# A nanobody against a putative pterin-4-alpha-carbinolamine dehydratase

How does a binder hold a surface that mixes charged side chains, small hydrophobic groups and exposed loop backbone? Water already satisfies the polar atoms, so covering them carries a cost unless the binder supplies new partners. That is the problem posed by this site on a putative pterin-4-alpha-carbinolamine dehydratase from Actinomycetes.

Target sequence: MASDDSATGPRPLDPDEIDAARPTLPLWEWGDGVIRRSVEAPSFPAAIDFVRRVAEVAERRDHHPDIDIRWRTVTLALSTHSAGGLTVLDLESAREYDSLAPEPSV

Starting nanobody, 117 residues: QLQLVESGGGLVQAGGSMRLSCAASGFIYTHVMGWHRQAPGKQRELVAKIWGDKTFYDDSVKGRFTISRDNTKNTVYLQMNSLKVEDTAVYYCAARGATAFINRLYWGQGTQVTVSS

Computed backbone of the complex, before any changes:
């Protein structure tokens, strides 16, 4: 990490960094300085349990997603509001949320 | 509208190998891709799926089947080794979008695999 980034927190990702990162988060939708993922749980209580686990991660990282819960579908949206776009904090959080998400169906 | 076309099926002797291909009409790297099979008189069952760099296999095929993906060709493969008569089925490719805006399930037409003793 370059030392010139640390005084004010992480900087916004540039377009080349965004393009390189997209394939590493294939279940996330990218656009307008935000990444979003929808997770369908097997039941409403399971969706709430997933949200509880997301909340634990968000508190530990001091970086919080927007969370939308519609029955058993949870949509997470990540952005770094203070930076006006996506940063490494969003990417790192998304990767950890992927590890918590239930296995997707097909 | 994503379209899926399977190929590579046919007749093979038990113990043999076969590779199925599923060509997609669009980008698949944001989809969960899977193979299902349906034997005569049986319900369609999931065989394998792939999403990102993760995979899942039904217990009946673990160690014998391998799912893989080539995103530059928009193609998913099922490598089937050590084939058994019990693997005889129509094999279907499936795709599901992983985002709220594209969460739709797509199916191919199927390709017949027949394993003879």
């Amino acid at each position: 990490m370059a030392s010139d980034d640390s005084a004010t927190g992480p900087r916004p990702l540039d377009p080349d960094e965004i393009d390189a990162a997209r394939p590493t988060l294939p279940l996330w939708e990218w656009g307008d300085g935000v990444i979003r993922r929808s997770v369908e749980a097997p039941s409403f209580p399971a969706a709430i349990d997933f949200v509880r686990r997301v909340a634990e991660v968000a508190e530990r990282r001091d970086h919080h997603p927007d969370i939308d819960i519609r029955w058993r579908t949870v949509t997470l949206a990540l952005s770094t509001h203070s930076a006006g776009g996506l940063t490494v904090l969003d990417l790192e959080s998304a990767r950890e949320y992927d590890s918590l998400a239930p296995e997707p169906s097909v | 509208q994503l379209q899926l076309v399977e190929s590579g099926g046919g007749l093979v002797q038990a113990g043999g190998s076969m590779r199925l291909s599923c060509a997609a009409s669009g980008f698949i790297y944001t989809h969960v891709m899977g193979w299902h099979r349906q034997a005569p008189g049986k319900q369609r069952e999931l065989v394998a799926k792939i999403w990102g760099d993760k995979t899942f296999y039904d217990d009946s095929v673990k160690g014998r089947f391998t799912i893989s993906r080539d995103n530059t060709k928009n193609t998913v493969y099922l490598q089937m080794n050590s084939l058994k008569v019990e693997d005889t089925a129509v094999y279907y490719c499936a795709a599901r979008g992983a985002t709220a805006f594209i969460n739709r399930l797509y199916w191919g037409q199927g390709t017949q695999v027949t394993v003879s003793s």

Numbering runs sequentially along each chain and follows no antibody scheme. Every structure and outcome here is a computed view of the interface, with no laboratory measurement behind it. Each design is made from, and compared with, the best so far, called the working design.

## The three CDR loops

What happens to predicted affinity with F101->V?

Prediction: It holds about steady. Neither side chain at this CDR3 position keeps a steady contact with the target, which may explain the tolerance. Binder A98 gains a backbone-to-backbone hydrogen bond with target S38, but the starting sequence remains the working design.

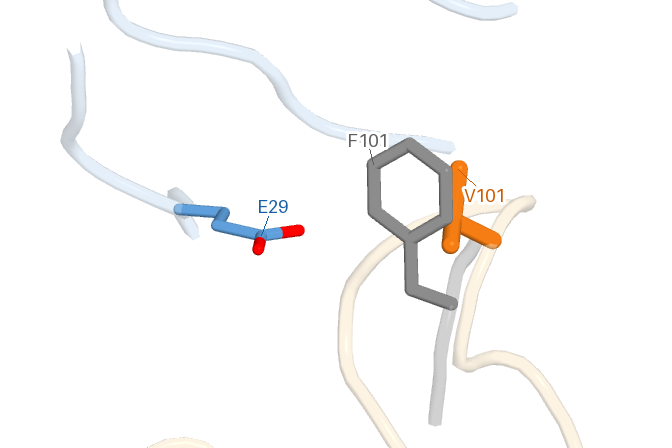
F101->V near target E29, with the old side chain gray, the new one orange and the target's residues blue. In every panel, a dashed line is a polar contact in that particular model; the discussion ignores those that don't recur across predictions.

Is the G34->A design expected to bind the target worse?

Prediction: Yes, worse. Binder G34 in CDR1 only grazes target V106, and with alanine the binder cannot be placed reliably. There may be too little room for even a methyl group, so glycine stays.

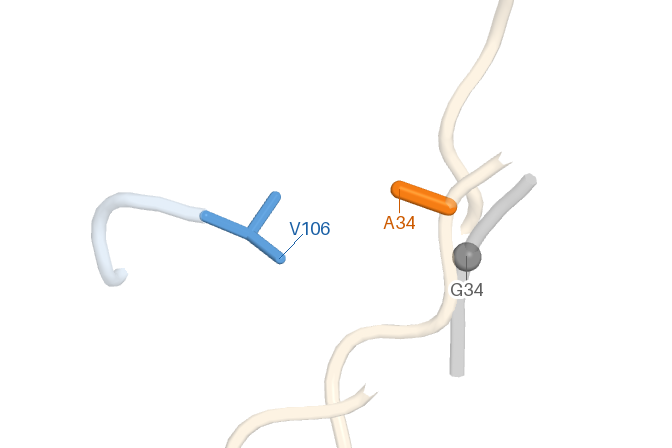
G34->A beside target V106.

How does modelled binding fare with W51->A/T99->D?

Prediction: It is impaired. Binder W51 in CDR2 lies against target L27, E103 and P104, while T99 in CDR3 brushes target E29 and S38. The mutant has no dependable pose. Losing the broad ring could hurt, as could placing an acid near a glutamate, and this pair cannot separate the two.

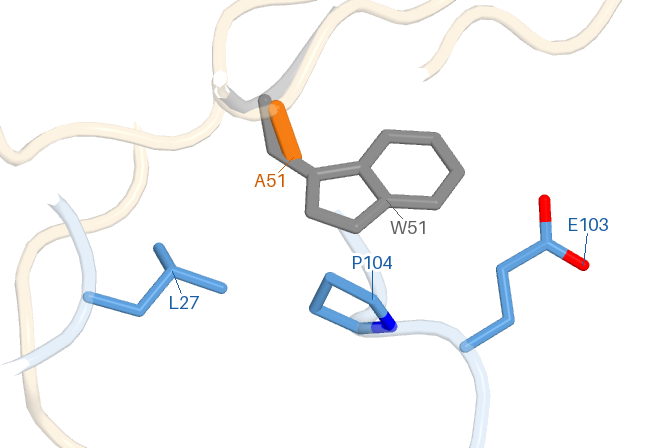
W51->A laid onto the earlier pose, with target L27, E103 and P104.

## Around target E103, V106 and L27

How does F56->R alter the predicted interaction?

Prediction: The interaction is enhanced. Binder F56 in CDR2 hardly reaches target E103, whereas arginine forms a salt bridge with it. A long, positive side chain plausibly suits that carboxylate better than a neutral ring. Binder Y29 also gains packing against target R22, and R56 enters the working design.

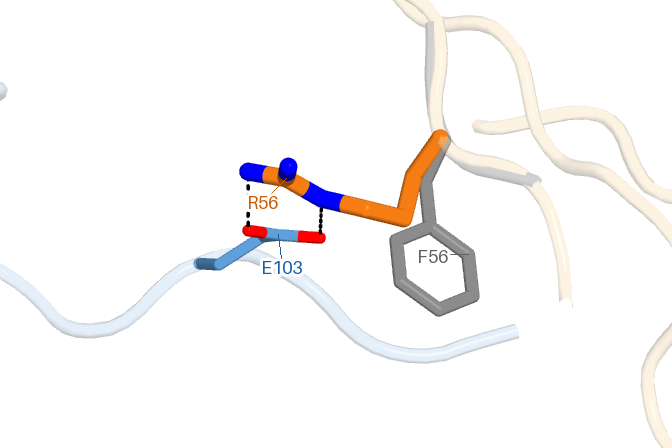
F56->R beside target E103, with the old binder laid onto the new pose.

Weaker or stronger, as modelled: the binder with A98->V?

Prediction: Neither. Alanine and valine at this CDR3 position both rest on target L27, so the added bulk seems to buy little. Binder Y29 loses its packing with target R22, and the mutation is set aside.

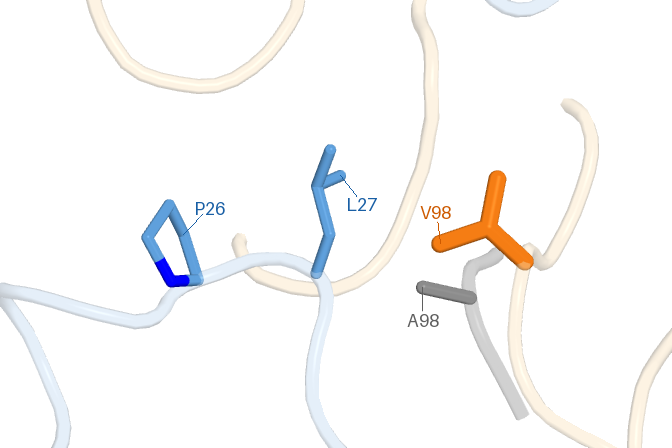
A98->V with target P26 and L27.

Which way, if any, does predicted affinity move with K49->S/L105->R?

Prediction: It falls steeply. Binder K49 in CDR2 packs against target E103 and V106, forms a salt bridge with E103 and donates a hydrogen bond to the P104 backbone. Binder L105 in CDR3 also meets target V106. No reliable pose emerges for the mutant. Serine is probably too short to do lysine's work, and arginine brings charge to a hydrophobic contact; either could be responsible.

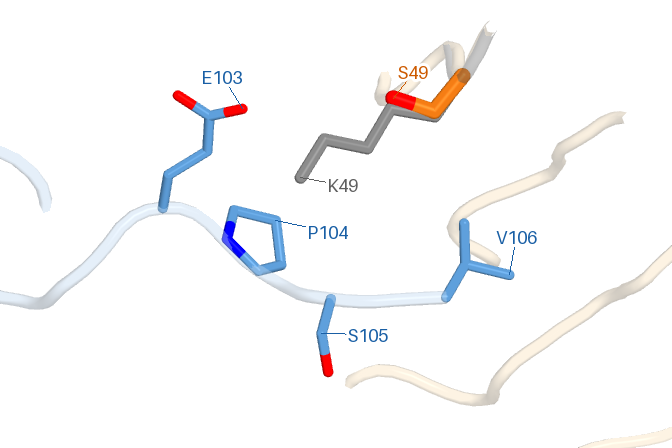
K49->S laid onto the earlier pose, with target E103, P104, S105 and V106.

## CDR1, CDR3 and the target's strands

Should we expect the M33->V/G97->V design to bind worse?

Prediction: No, far better. Binder position 33 in CDR1 skims target V106 before and after, and position 97 in CDR3 has no steady contact either way. The changes appear elsewhere: binder T30 settles against target L27, and binder R96 gains packing and a salt bridge with target E40. Binder Y29 gives up its packing on target R22, and the binder's A100 backbone loses a hydrogen bond to target S38.

Branched valines restrict the backbone and may position their neighbors better, though neither mutation can be credited alone. Both join the working design.

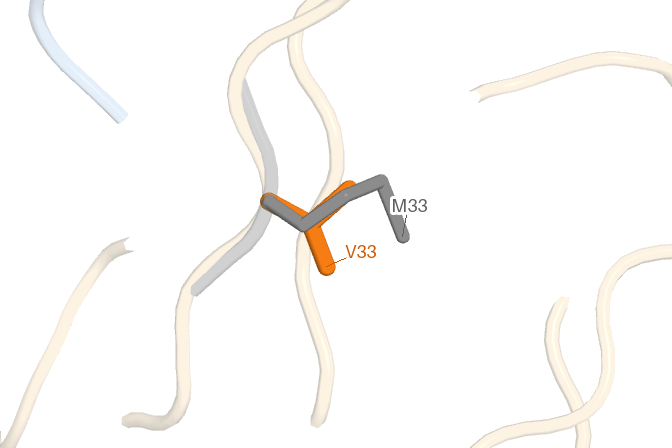
M33->V, with the old binder laid onto the new pose and no target residue close enough to draw.

What is the computed binding outcome of A95->Y/T99->E?

Prediction: Greatly impaired binding. In CDR3, A95 lightly touches target V106, and T99 grazes target S38, T73 and T75; neither replacement holds a steady contact. Binder F101 gains packing with target D68, R70 and T75, and binder R96 leaves the like charge of target R72. However, target E40 loses its packing with R96 and its hydrogen bond with binder N103, which suggests an unfavorable rearrangement of the loop.

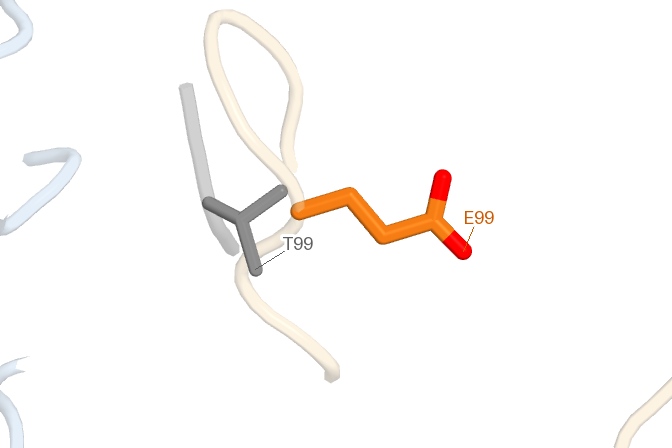
T99->E, with the old binder laid onto the new pose and no target residue within drawing range.

What does T99->I do to the modelled interaction?

Prediction: It is greatly diminished. Isoleucine trades threonine's light contacts with target S38, T73 and T75 for a glancing one with target E29. Binder T30 and W51 both lose their packing against target L27, so the larger, nonpolar side chain may disturb the fit well beyond CDR3.

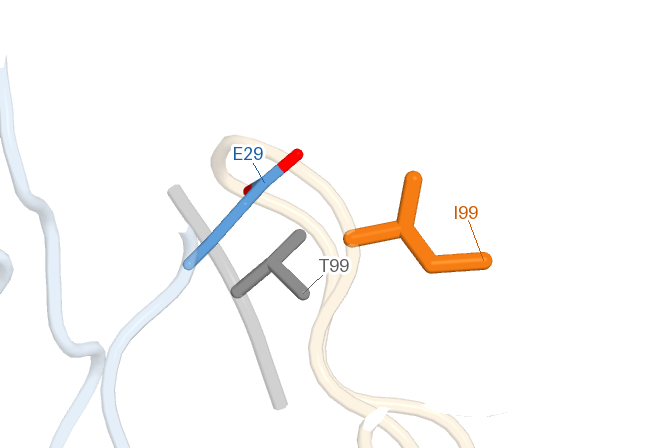
T99->I near target E29, with the old binder laid onto the new pose.

## The CDR2 and CDR3 surfaces

Is predicted binding weaker or stronger with G52->K/R56->K?

Prediction: Much weaker. Binder G52 in CDR2 sits at the edge of target P26 and L27, and R56 pairs with target E103. The mutant cannot be placed with confidence. Lysine may crowd the glycine site, or fail to reproduce arginine's geometry despite keeping its charge.

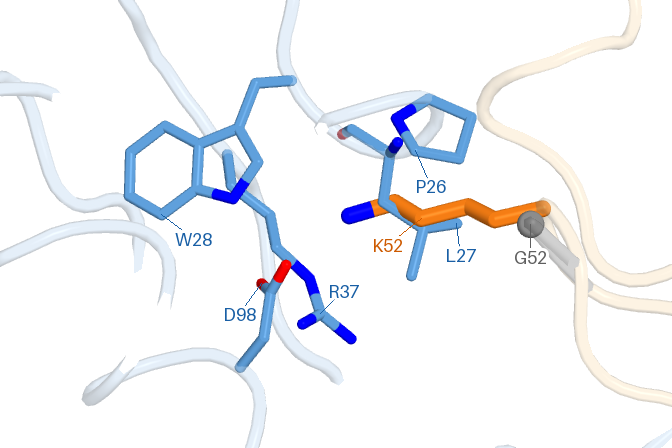
G52->K laid onto the earlier pose, with target P26, L27, W28, R37 and D98.

How does predicted affinity respond to A98->T/T99->H?

Prediction: It drops sharply. Both original CDR3 residues only brush the target's strands. Now T98 packs against target S38, H99 forms a hydrogen bond with target E29, and binder F101 rests on target R70. These added contacts do not explain the drop.

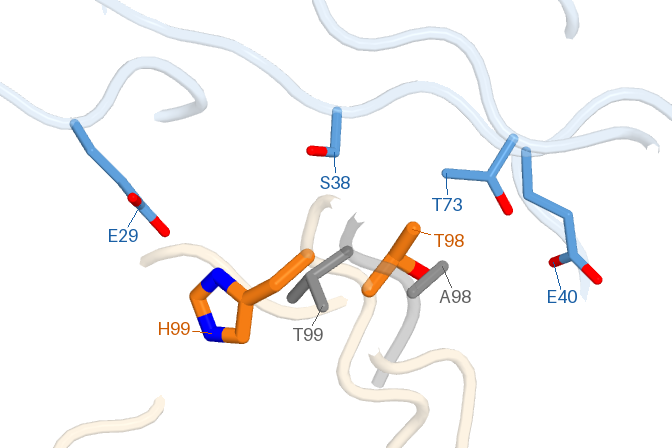
A98->T/T99->H with target E29, S38, E40 and T73.

Does the W51->R design bind worse in the model?

Prediction: Yes, far worse. Tryptophan spans target L27, E103 and P104, while the arginine design finds no trustworthy pose. A positive charge might look attractive near E103, but it probably cannot replace a broad ring against leucine and proline.

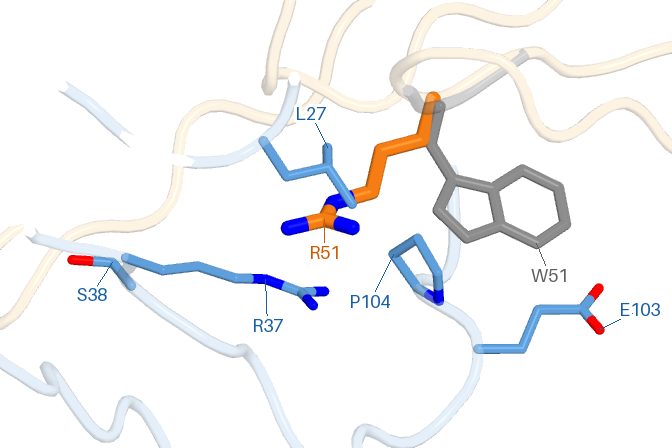
W51->R laid onto the earlier pose, with target L27, R37, S38, E103 and P104.

How would we characterise predicted binding with K54->R/N103->G?

Prediction: Severely impaired. In CDR2, R54 reaches target S99 where lysine has no steady partner; in CDR3, glycine gives up N103's hydrogen bond to target E40. The pose shifts. Binder A98 picks up target L27 and binder F101 engages E40, but binder T30 and W51 lose their packing on L27, as R96 does on E40. Either mutation could drive the shift.

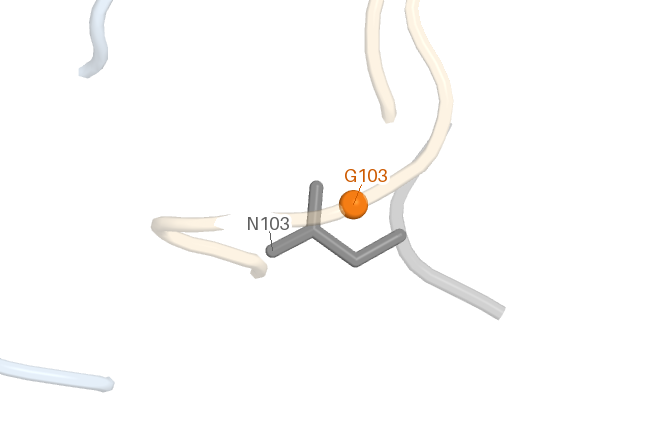
N103->G, with the old binder laid onto the new pose and no target residue near enough to show.

## CDR1 and CDR2 against the target's loops

How is the computed interaction affected by V32->I?

Prediction: It is diminished. Binder V32 in CDR1 nestles against target P104 and V106. Isoleucine keeps both and adds target S105, so the contacts alone do not account for the loss. The extra carbon may strain a snug fit.

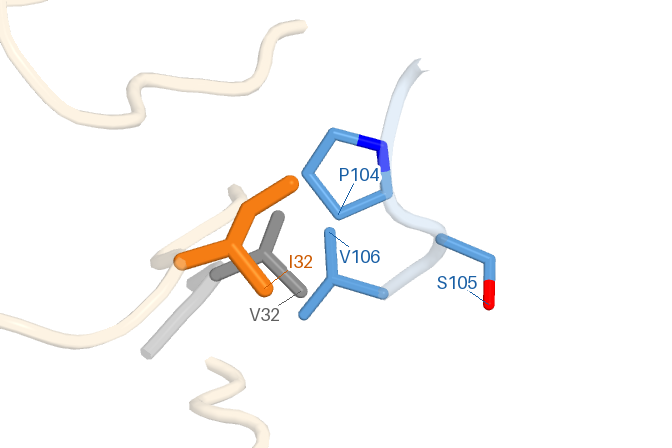
V32->I with target P104, S105 and V106.

Weaker or stronger, by prediction: the binder with W51->P?

Prediction: Far weaker. Proline removes the ring that covers target L27, E103 and P104, and no convincing pose remains. It may also distort CDR2, although the lost aromatic surface is what it shares with alanine and arginine here.

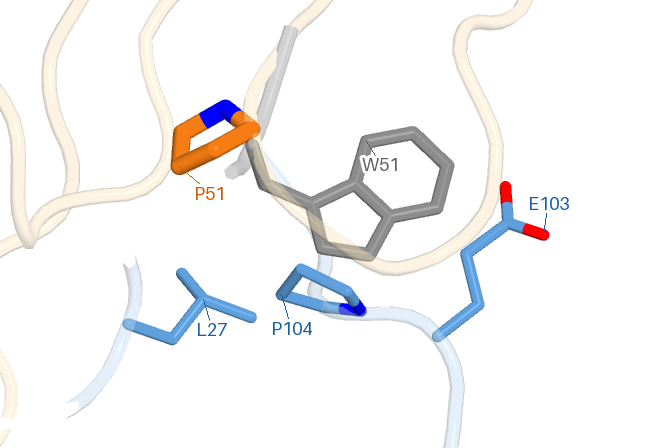
W51->P laid onto the earlier pose, with target L27, E103 and P104.

What becomes of predicted affinity with G52->R/R56->L?

Prediction: It falls a long way. Arginine adds bulk where binder G52 skims target P26 and L27, and leucine cannot keep R56's salt bridge to target E103. The new pose is uncertain, and either change could contribute.

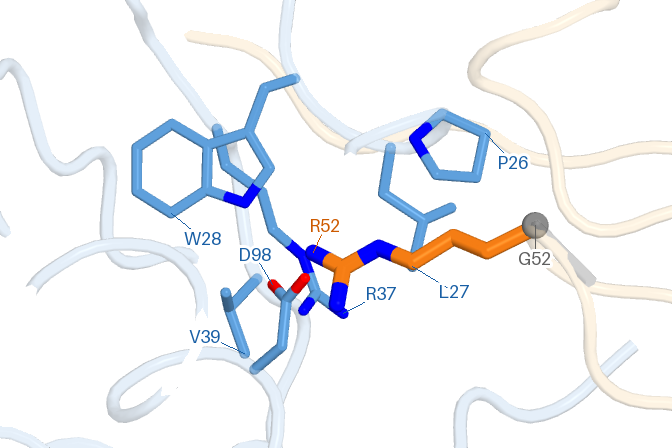
G52->R laid onto the earlier pose, with target P26, L27, W28, R37, V39 and D98.

Is the Y29->G/D53->S design predicted to bind worse?

Prediction: No, better. Binder Y29 in CDR1 and D53 in CDR2 each graze target P26. Their replacements do too, and G29 also brushes target L27. Such small differences explain little; less bulk or the loss of a negative charge may let the loops settle. Both mutations pass into the working design.

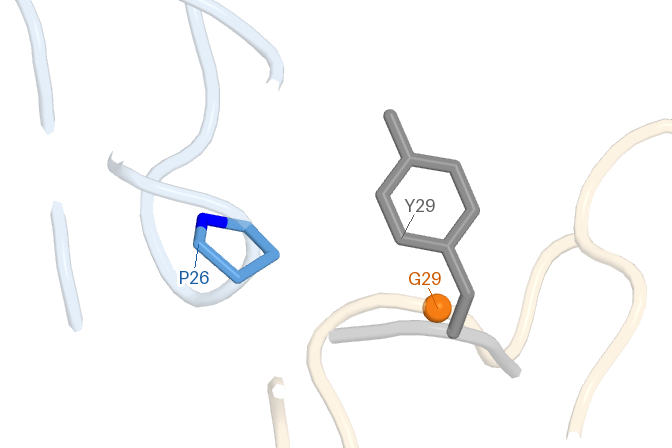
Y29->G beside target P26.

How does computed binding turn out with G29->R/W51->F?

Prediction: It is heavily impaired. Where glycine makes only light contact, binder R29 packs against target P26 and forms a hydrogen bond with its backbone. Binder F51 keeps target L27 and P104 but loses tryptophan's packing on E103. A cost from the smaller ring would fit the other designs at position 51, though R29 may share the blame.

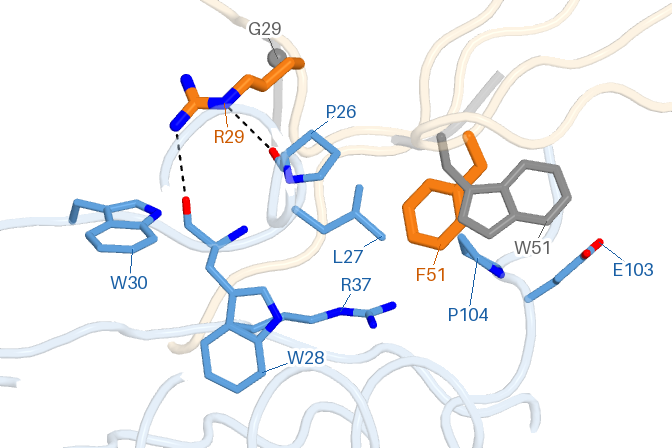
G29->R/W51->F with target residues including P26, L27, E103 and P104.

What effect does G29->N/R96->K have on the predicted interaction?

Prediction: It is much diminished. Binder N29 grazes target P26 and L27 just as glycine does. In CDR3, K96 keeps the hydrogen bonds to target S105 and packs against it, but lacks arginine's packing and salt bridge with target E40. Binder W51 also loses its packing on target L27. Arginine's wider head may be what links E40 and S105, but the pair does not isolate that effect.

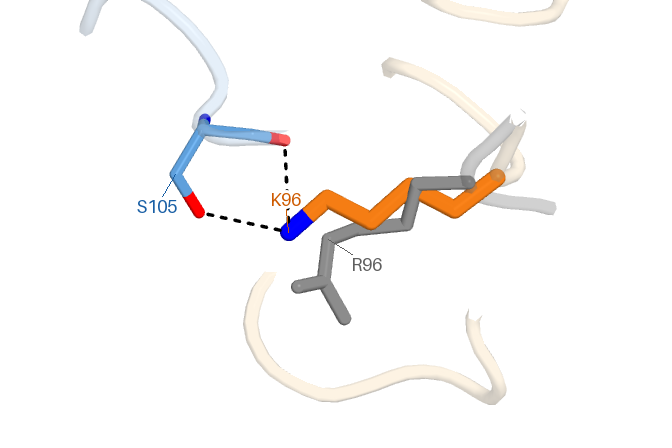
R96->K beside target S105, with the old binder laid onto the new pose.

## The whole interface

The best design carries Y29->G/M33->V/D53->S/F56->R/G97->V. It is predicted to bind far better than the start, and its interface is modelled with confidence.

Final sequence: QLQLVESGGGLVQAGGSMRLSCAASGFIGTHVVGWHRQAPGKQRELVAKIWGSKTRYDDSVKGRFTISRDNTKNTVYLQMNSLKVEDTAVYYCAARVATAFINRLYWGQGTQVTVSS

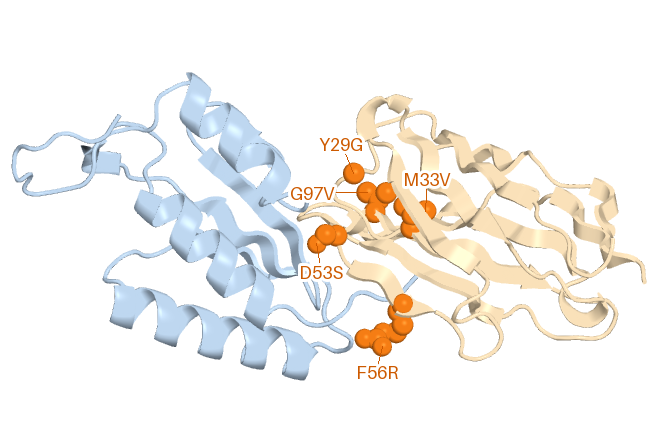
The final complex, with the target pale blue, the binder pale orange and the side chains that differ from the start as orange spheres.

So what does this target want? Around its terminal loop, from E103 to V106, the predictions favor positive charge beside closely fitted hydrophobic groups. Binder K49 and R56 pair with target E103, binder V32 and L105 cover target V106, and the large ring of binder W51 links this loop to target L27. Binder T30 rests on target L27 and E29, while arginine at binder position 96 joins target E40 and S105.

Behind these contacts, the predictions favor valines at binder positions 33 and 97, and small residues at 29 and 53, each supported only as a pair. They favor keeping binder G34 and T99 and, less certainly, G52 and N103. They argue against replacing binder W51, enlarging V32 or giving up the salt bridges, and against judging a mutation by its new contacts without asking what it displaces.